# Shaping a minibinder against a Methanosarcina tetrapyrrole methylase domain

Our target was a tetrapyrrole methylase domain-containing protein from an unclassified Methanosarcina, and the sequence may represent just one domain of it.

Here is the target: MVIFMGVKMLRRNTEELMKHGKDPKTPVAVIEKGTRPDQRVTVGTIADIADLAEERKVKAPAITVVGDVVRLHDILGEQLTGVEF

And here is the 77-residue minibinder we started from: FSEEMLRAFYRIASLLAREKAEFIVWMQDEEGHVLKAAGAKPPDGPDGPPPVEIFEPDDEETQEEASRRLAEALARA

Computed backbone of the complex, before any changes:
């Protein structure tokens, strides 16, 4: 299995979260390219976000958001797409 | 990392802080180093925004040490 360097820390961080008792189903979003028009958001859970990121070939630098606030898709979409749905 | 990413990081953290809910956000560079992290937990009462805590790795800190500190902070939130 080949793990990209940017995804390696994502997998380690999510594993540490689960070790410390976070619910593996906690929503996670990974945001590539910040506020650029070509930004990409990958949404999953603590348990599967690292696999999803590897599958989607998520590249660093990236911003990862963890928490029920990810369910508030409108907020992430507004911020990342210039405040539009 | 770029100024665009740093601006995006702070903007996202600010918007999430307005939700008065638990969240954690972090930013990684191409080498996998955690450059900044921020998090908040619910306030004790209904008043005011939750305190946002910023985590920055030390120059001497390894990637593993930074990740562990972040996970520990998250577990306490």
């Amino acid at each position: 299995m080949v793990i990209f360097m940017g995804v390696k820390m994502l997998r380690r961080n999510t594993e540490e979260l689960m070790k410390h008792g976070k619910d593996p189903k906690t929503p996670v979003a990974v945001i590539e390219k910040g506020t650029r028009p070509d930004q990409r958001v990958t949404v999953g859970t603590i348990a599967d976000i690292a696999d999803l990121a590897e599958e989607r070939k998520v590249k660093a630098p990236a911003i990862t958001v963890v928490g029920d606030v990810v369910r508030l898709h409108d907020i992430l979409g507004e911020q990342l797409t210039g405040v539009e749905f | 990392f770029s100024e665009e990413m740093l601006r995006a990081f702070y903007r996202i953290a600010s918007l999430l802080a307005r939700e008065k809910a638990e969240f954690i956000v972090w930013m990684q560079d191409e080498e996998g180093h955690v450059l900044k992290a921020a998090g908040a937990k619910p306030p004790d009462g209904p008043d005011g925004p939750p305190p946002v805590e910023i985590f920055e790795p030390d120059d001497e800190e390894t990637q593993e040490e930074a990740s562990r500190r972040l996970a520990e902070a998250l577990a306490r939130a």

The site on the target took in a helical stretch around M9, R12, N13, E16, L17 and H20, a strand from A62 to V66, and neighbours such as P61, V69 and L72. The binder had two helices, with a strand and loops between them, and at the outset it could not be placed on the target with confidence.

Every structure and outcome you will meet was computed, and none was checked by experiment. In each round, a script made substitutions in the best design so far, and we compared the two.

## Round 1: M5→F, I12→Y, W26→L

For M5→F, I12→Y and W26→L, the model predicted impaired binding. The binder's first helix gained two aromatic rings, while its strand lost a large one. With no reliable placement before or after, contacts could not tell us which substitution mattered. We kept the starting design.

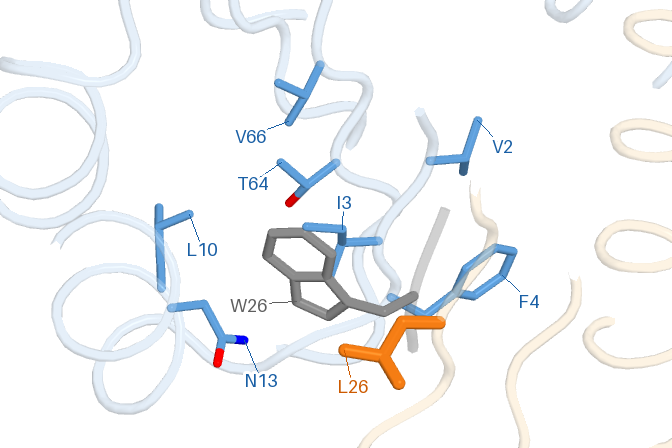
W26→L near target residues including N13, T64 and V66, with the old side chain gray, the new one orange and the target's residues blue. In every panel, a dashed line is a polar contact in that particular model; the discussion ignores those that don't recur across predictions.

## Round 2: E4→D, M27→I, Q63→N

Together, E4→D, M27→I and Q63→N made predicted binding no different. D4, in the first helix, found no lasting partner. On the binder's strand, I27 lay against target I63, and in the second helix N63 met target M9. These contacts brought no clear advantage, so the substitutions were dropped.

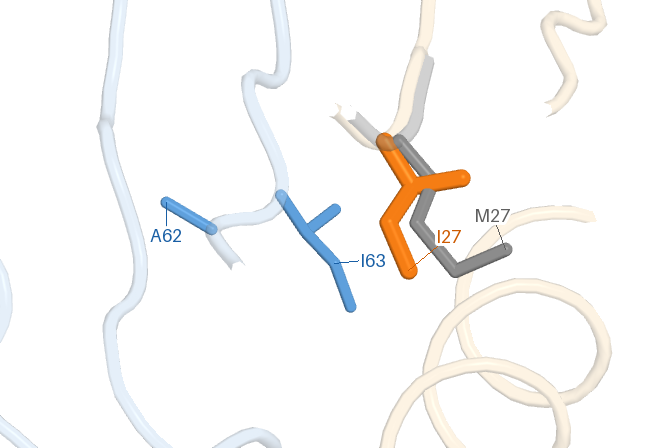
M27→I beside target A62 and I63.

## Round 3: Q28→R, D29→Y, Q63→R

With Q28→R, D29→Y and Q63→R, what we got was a decline in predicted binding. They made the binder more positive across its strand, the following loop and the second helix. That might be unwelcome near target R12, but the placement remained too uncertain to say. We discarded them.

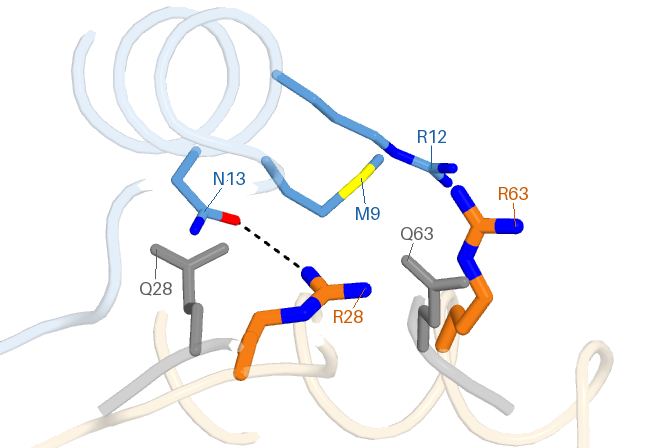
Q28→R and Q63→R with target M9, R12 and N13, the old binder laid onto the new pose.

## Round 4: I24→L

When I24→L was made, binding was expected to be comparable. This changed the branching of a hydrophobic side chain on the binder's strand without changing its size. The binder still had no dependable position on the target, and the starting design stayed.

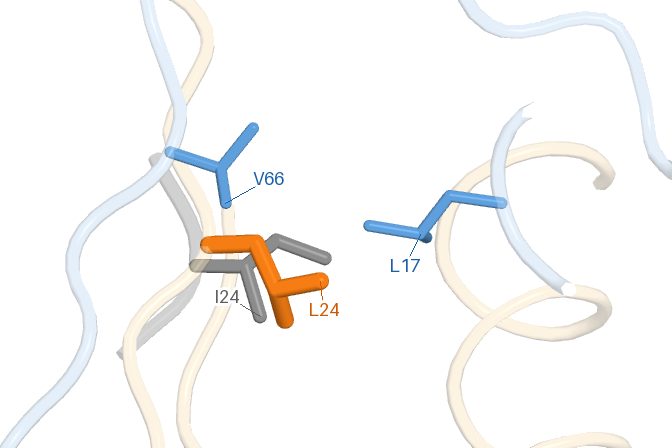
I24→L near target L17 and V66.

## Round 5: D47→N

The model's output for D47→N was essentially unaltered binding. Removing a negative charge from this binder loop left the placement as unsettled as before, so we did not keep it.

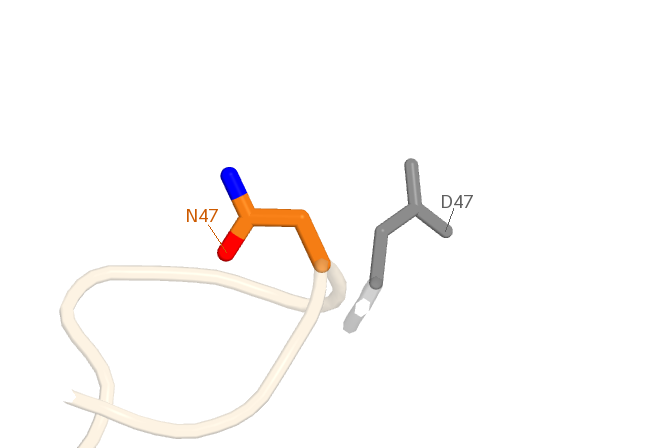
D47→N, with no target residue close enough to be drawn.

## Round 6: E4→T

E4→T left predicted binding about the same. The smaller, neutral threonine in the binder's first helix rested against F85, at the very end of the target. That contact came with no clear benefit, and we stayed with the start.

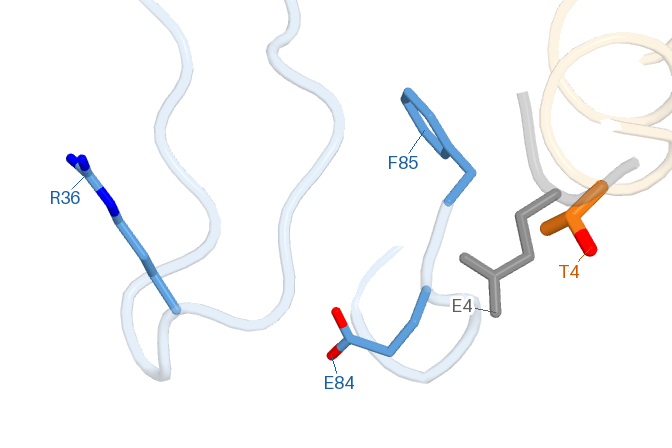
E4→T with target R36, E84 and F85.

## Round 7: E64→A

Introducing E64→A gave no real shift in predicted binding. It removed an acid from the binder's second helix. Since neither version docked convincingly, we learned little about what that charge could do at an interface. E64 stayed.

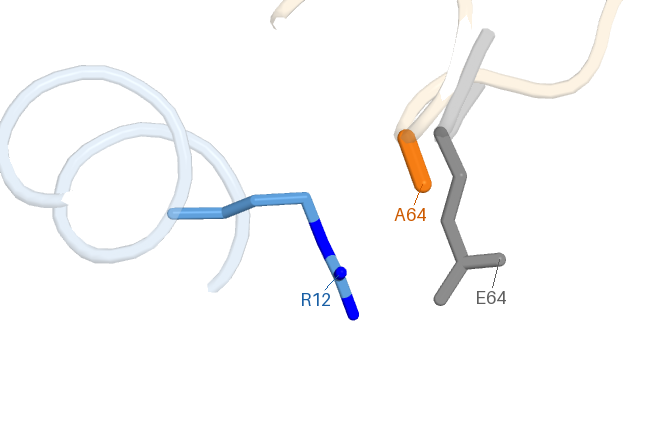
E64→A near target R12.

## Round 8: L16→K, E22→Q, E72→D

With L16→K, E22→Q and E72→D, binding was expected to be poorer. A hydrophobic residue in the binder's first helix became charged, a loop acid became neutral, and an acid in the second helix was shortened. There were no trustworthy contacts to explain the result, and all three were dropped.

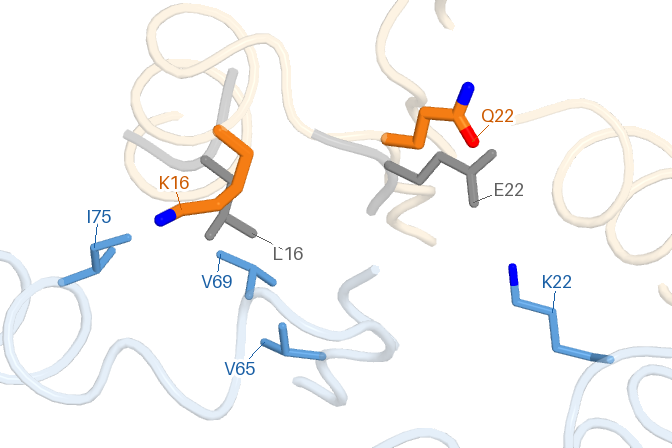
L16→K and E22→Q with target K22, V65, V69 and I75.

## Round 9: F1→S, I12→L, I24→L

For F1→S, I12→L and I24→L, the model predicted greatly improved binding. We now had a defined interface. In the binder's first helix, L12 nestled against target V65 and L76. On its strand, L24 pressed against target L17 and formed a backbone hydrogen bond with target V66, as paired strands do. S1, at the binder's tip, had no persistent contact.

Leucine plausibly suited both hydrophobic patches. But remember that I24→L alone had made little difference in round 4, so at least one companion was apparently needed, and we could not divide the credit. All three went forward in the new best design so far.

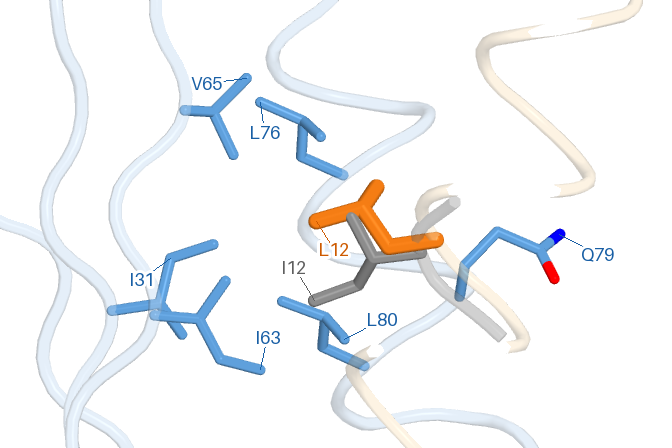
I12→L among target I31, I63, V65, L76, Q79 and L80.

## Round 10: E30→Q

E30→Q made predicted binding weaker. The glutamate, in the loop after the binder's strand, had sat against target P61. Glutamine only grazed target M5, G6, A60 and P61, and binder Q28 lost its hydrogen bond to the backbone of target G6. Removing the charge seemed to loosen this end of the interface, so we kept E30.

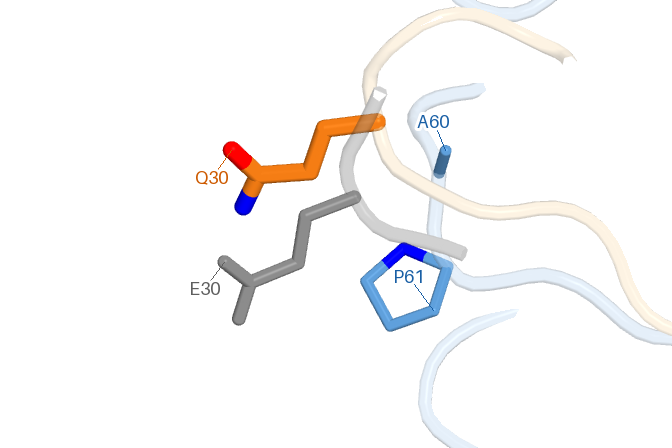
E30→Q beside target A60 and P61.

## Round 11: R7→I

Introducing R7→I brought a steep decline in predicted binding. This arginine in the binder's first helix had only brushed target F85, yet with isoleucine the binder could no longer be placed reliably. So light a contact did not explain the loss; perhaps arginine supported the binder's own structure. We retained R7.

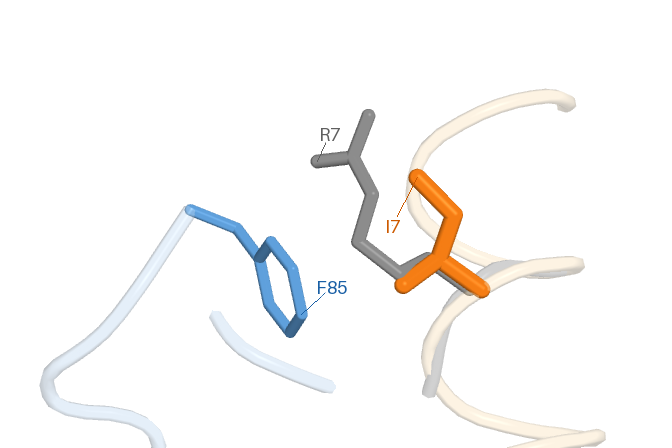
R7→I near target F85.

## Round 12: A71→I

When A71→I was made, binding was expected to be better. Alanine in the binder's second helix had touched target E16, and isoleucine reached both E16 and N13. The larger side chain probably filled space between the helices, since even polar residues offer carbon atoms to lean on.

Other contacts shifted too. Binder M5 and A8 picked up target F85, and binder L24 added side-chain contact with target V66. Meanwhile, binder M5, L12 and M27 let go of target G34, L76 and I63, respectively. We carried I71 forward.

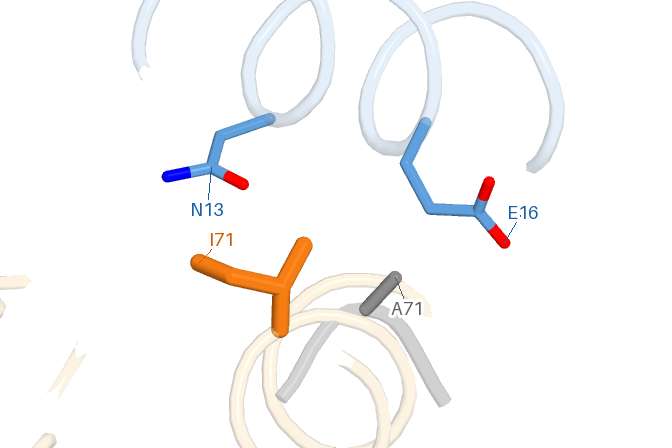
A71→I against target N13 and E16.

## Round 13: E19→Q, P57→A, S67→N

The model's output for E19→Q, P57→A and S67→N was impaired binding. In the binder's first helix, Q19 kept glutamate's contacts with target V69, L72 and I75, while loop position 57 stayed unengaged. In the second helix, S67 had skimmed target R12, whereas N67 lay against target M9 and hydrogen-bonded to target N13.

Binder M27 and Q28 recovered their contacts with target I63 and G6, but binder R68 and A75 came away from target R12 and E16. The second helix may have shifted, though this round could not single out a cause. None of the three was kept.

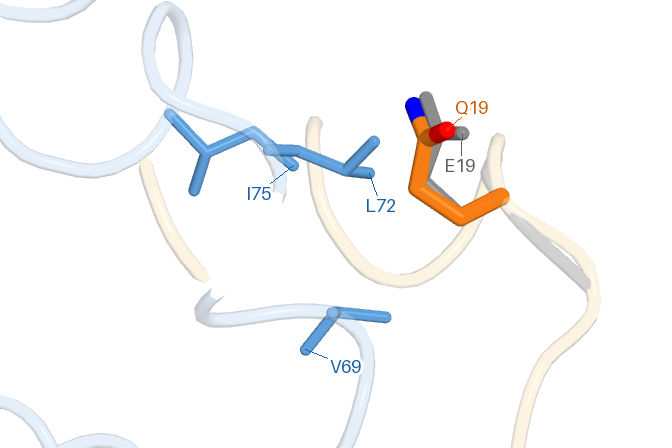
E19→Q with target V69, L72 and I75.

## Round 14: A77→Q

A77→Q made predicted binding stronger. The binder's last residue had formed a backbone hydrogen bond to target K22, yet glutamine only just reached that lysine. Elsewhere, binder Q28 regained its hydrogen bond to the backbone of target G6, and binder E72 eased off target E16.

The local contact did not explain the gain. A small resettling of the binder, restoring that hydrogen bond and separating two acids, might have. This became the best design so far.

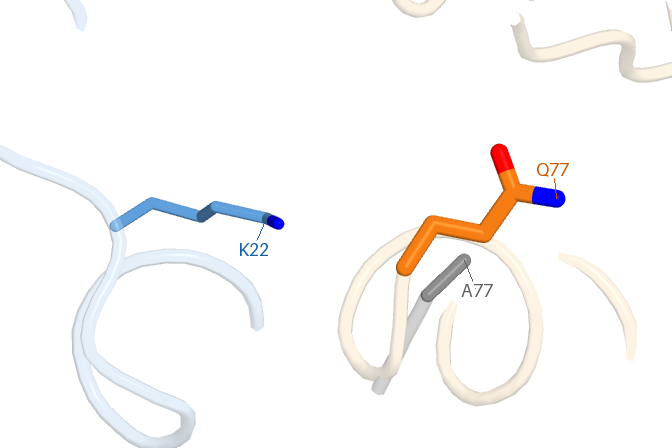
A77→Q near target K22.

## Round 15: F23→Y, L24→R, E72→Q

With F23→Y, L24→R and E72→Q, we got a sharp decline in predicted binding. On the binder's strand, L24 had rested on target L17 and V66, but R24 lost both and paired its backbone with target V2 instead of V66. Position 23 exchanged faint contact with target V66 and V69 for faint contact with target M1. In the second helix, Q72 rested on and hydrogen-bonded to target H20, where E72 had only grazed H20 and E16.

Binder E4 gained target E84, but binder L12, Q28 and E30 lost target V65, G6 and P61, respectively. A charge in the hydrophobic seat at position 24 was the natural suspect, although it was never tested alone. We dropped all three.

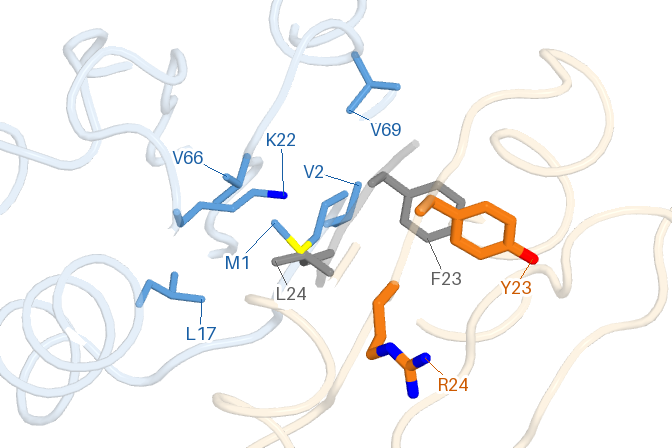
L24→R and F23→Y with target M1, V2, L17, K22, V66 and V69.

## Round 16: S67→N

With S67→N alone, binding was expected to be much poorer. As in round 13, asparagine in the binder's second helix exchanged serine's light touch on target R12 for contact with M9 and a hydrogen bond to N13. Again, binder R68 and A75 lost target R12 and E16. The repetition suggested that the larger side chain nudged the helix out of place, costing more than its hydrogen bond earned. S67 stayed.

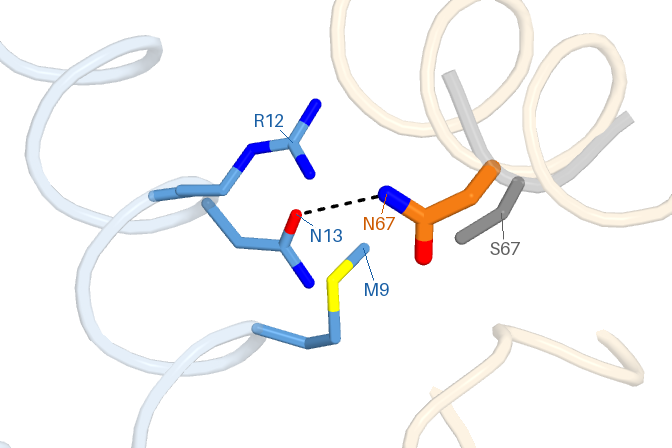
S67→N with target M9, R12 and N13.

## Round 17: R68→M

For R68→M, the model predicted essentially unaltered binding. The arginine in the binder's second helix had leaned on target R12, bringing two positive charges together. Methionine removed that repulsion but held no contact, so the effects may have cancelled. This also suggested that losing the R68 contact did not by itself explain round 16. We kept R68.

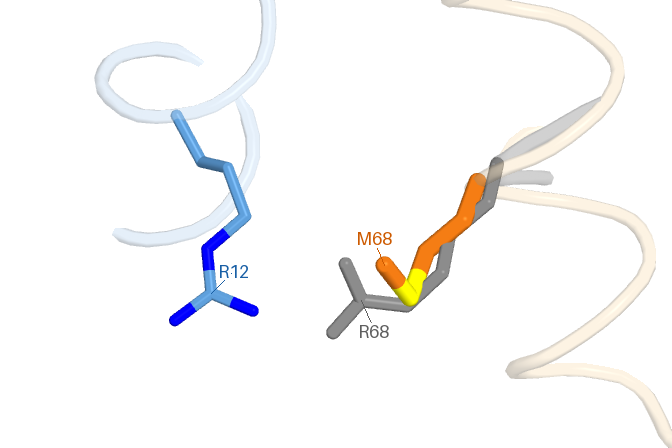
R68→M near target R12.

## What this target wants from a binder

The best design overall came from round 14 and carried F1→S, I12→L, I24→L, A71→I and A77→Q. Its interface was modelled with confidence, and its predicted binding was far better than at the start.

Here is its sequence: SSEEMLRAFYRLASLLAREKAEFLVWMQDEEGHVLKAAGAKPPDGPDGPPPVEIFEPDDEETQEEASRRLIEALARQ

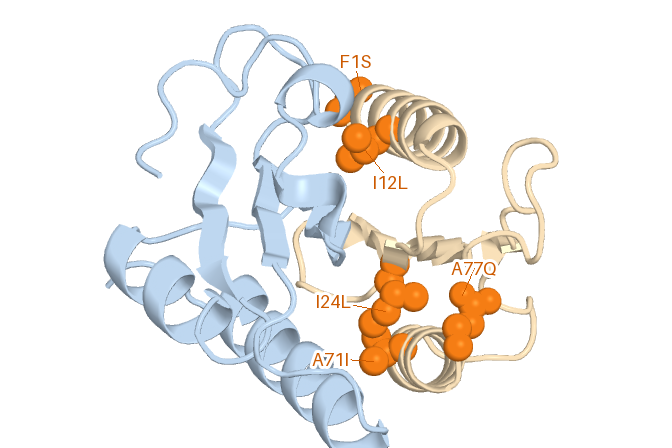
The whole final complex, with the target pale blue, the binder pale orange and the side chains that differ from the start as orange spheres.

The predictions favored a binder strand paired with the target's strand, with the backbones of binder L24, W26 and Q28 bonded to target V66, T64 and A62. Hydrophobic side chains reinforced the pairing: binder L24 and W26 covered target L17 and V66, and binder M27 met target I63. At the strand's end, binder Q28 hydrogen-bonded to target G6, and glutamate was preferred to glutamine at position 30, against target P61.

On one flank, the favored design offered nonpolar surface from its first helix: M5 on target K33, G34 and P61 to I63, L12 and L16 on target V65, and E19, presumably through its carbon stem, on target V69 and L72. On the other, the predictions favored isoleucine over alanine at binder 71, against target N13 and E16, and a small serine at 67. Binder A75 sat against target E16, L17 and H20, and binder E64 formed a salt bridge with target R12, though neither was varied once the binder had docked. Glutamine was preferred at 77, while 68 tolerated methionine.

Finally, the predictions argued against asparagine at binder 67, despite its extra hydrogen bond, and against isoleucine in place of R7, despite how little that arginine touched. More tentatively, since these came with other substitutions, they argued against putting a charge at the hydrophobic positions 16 and 24.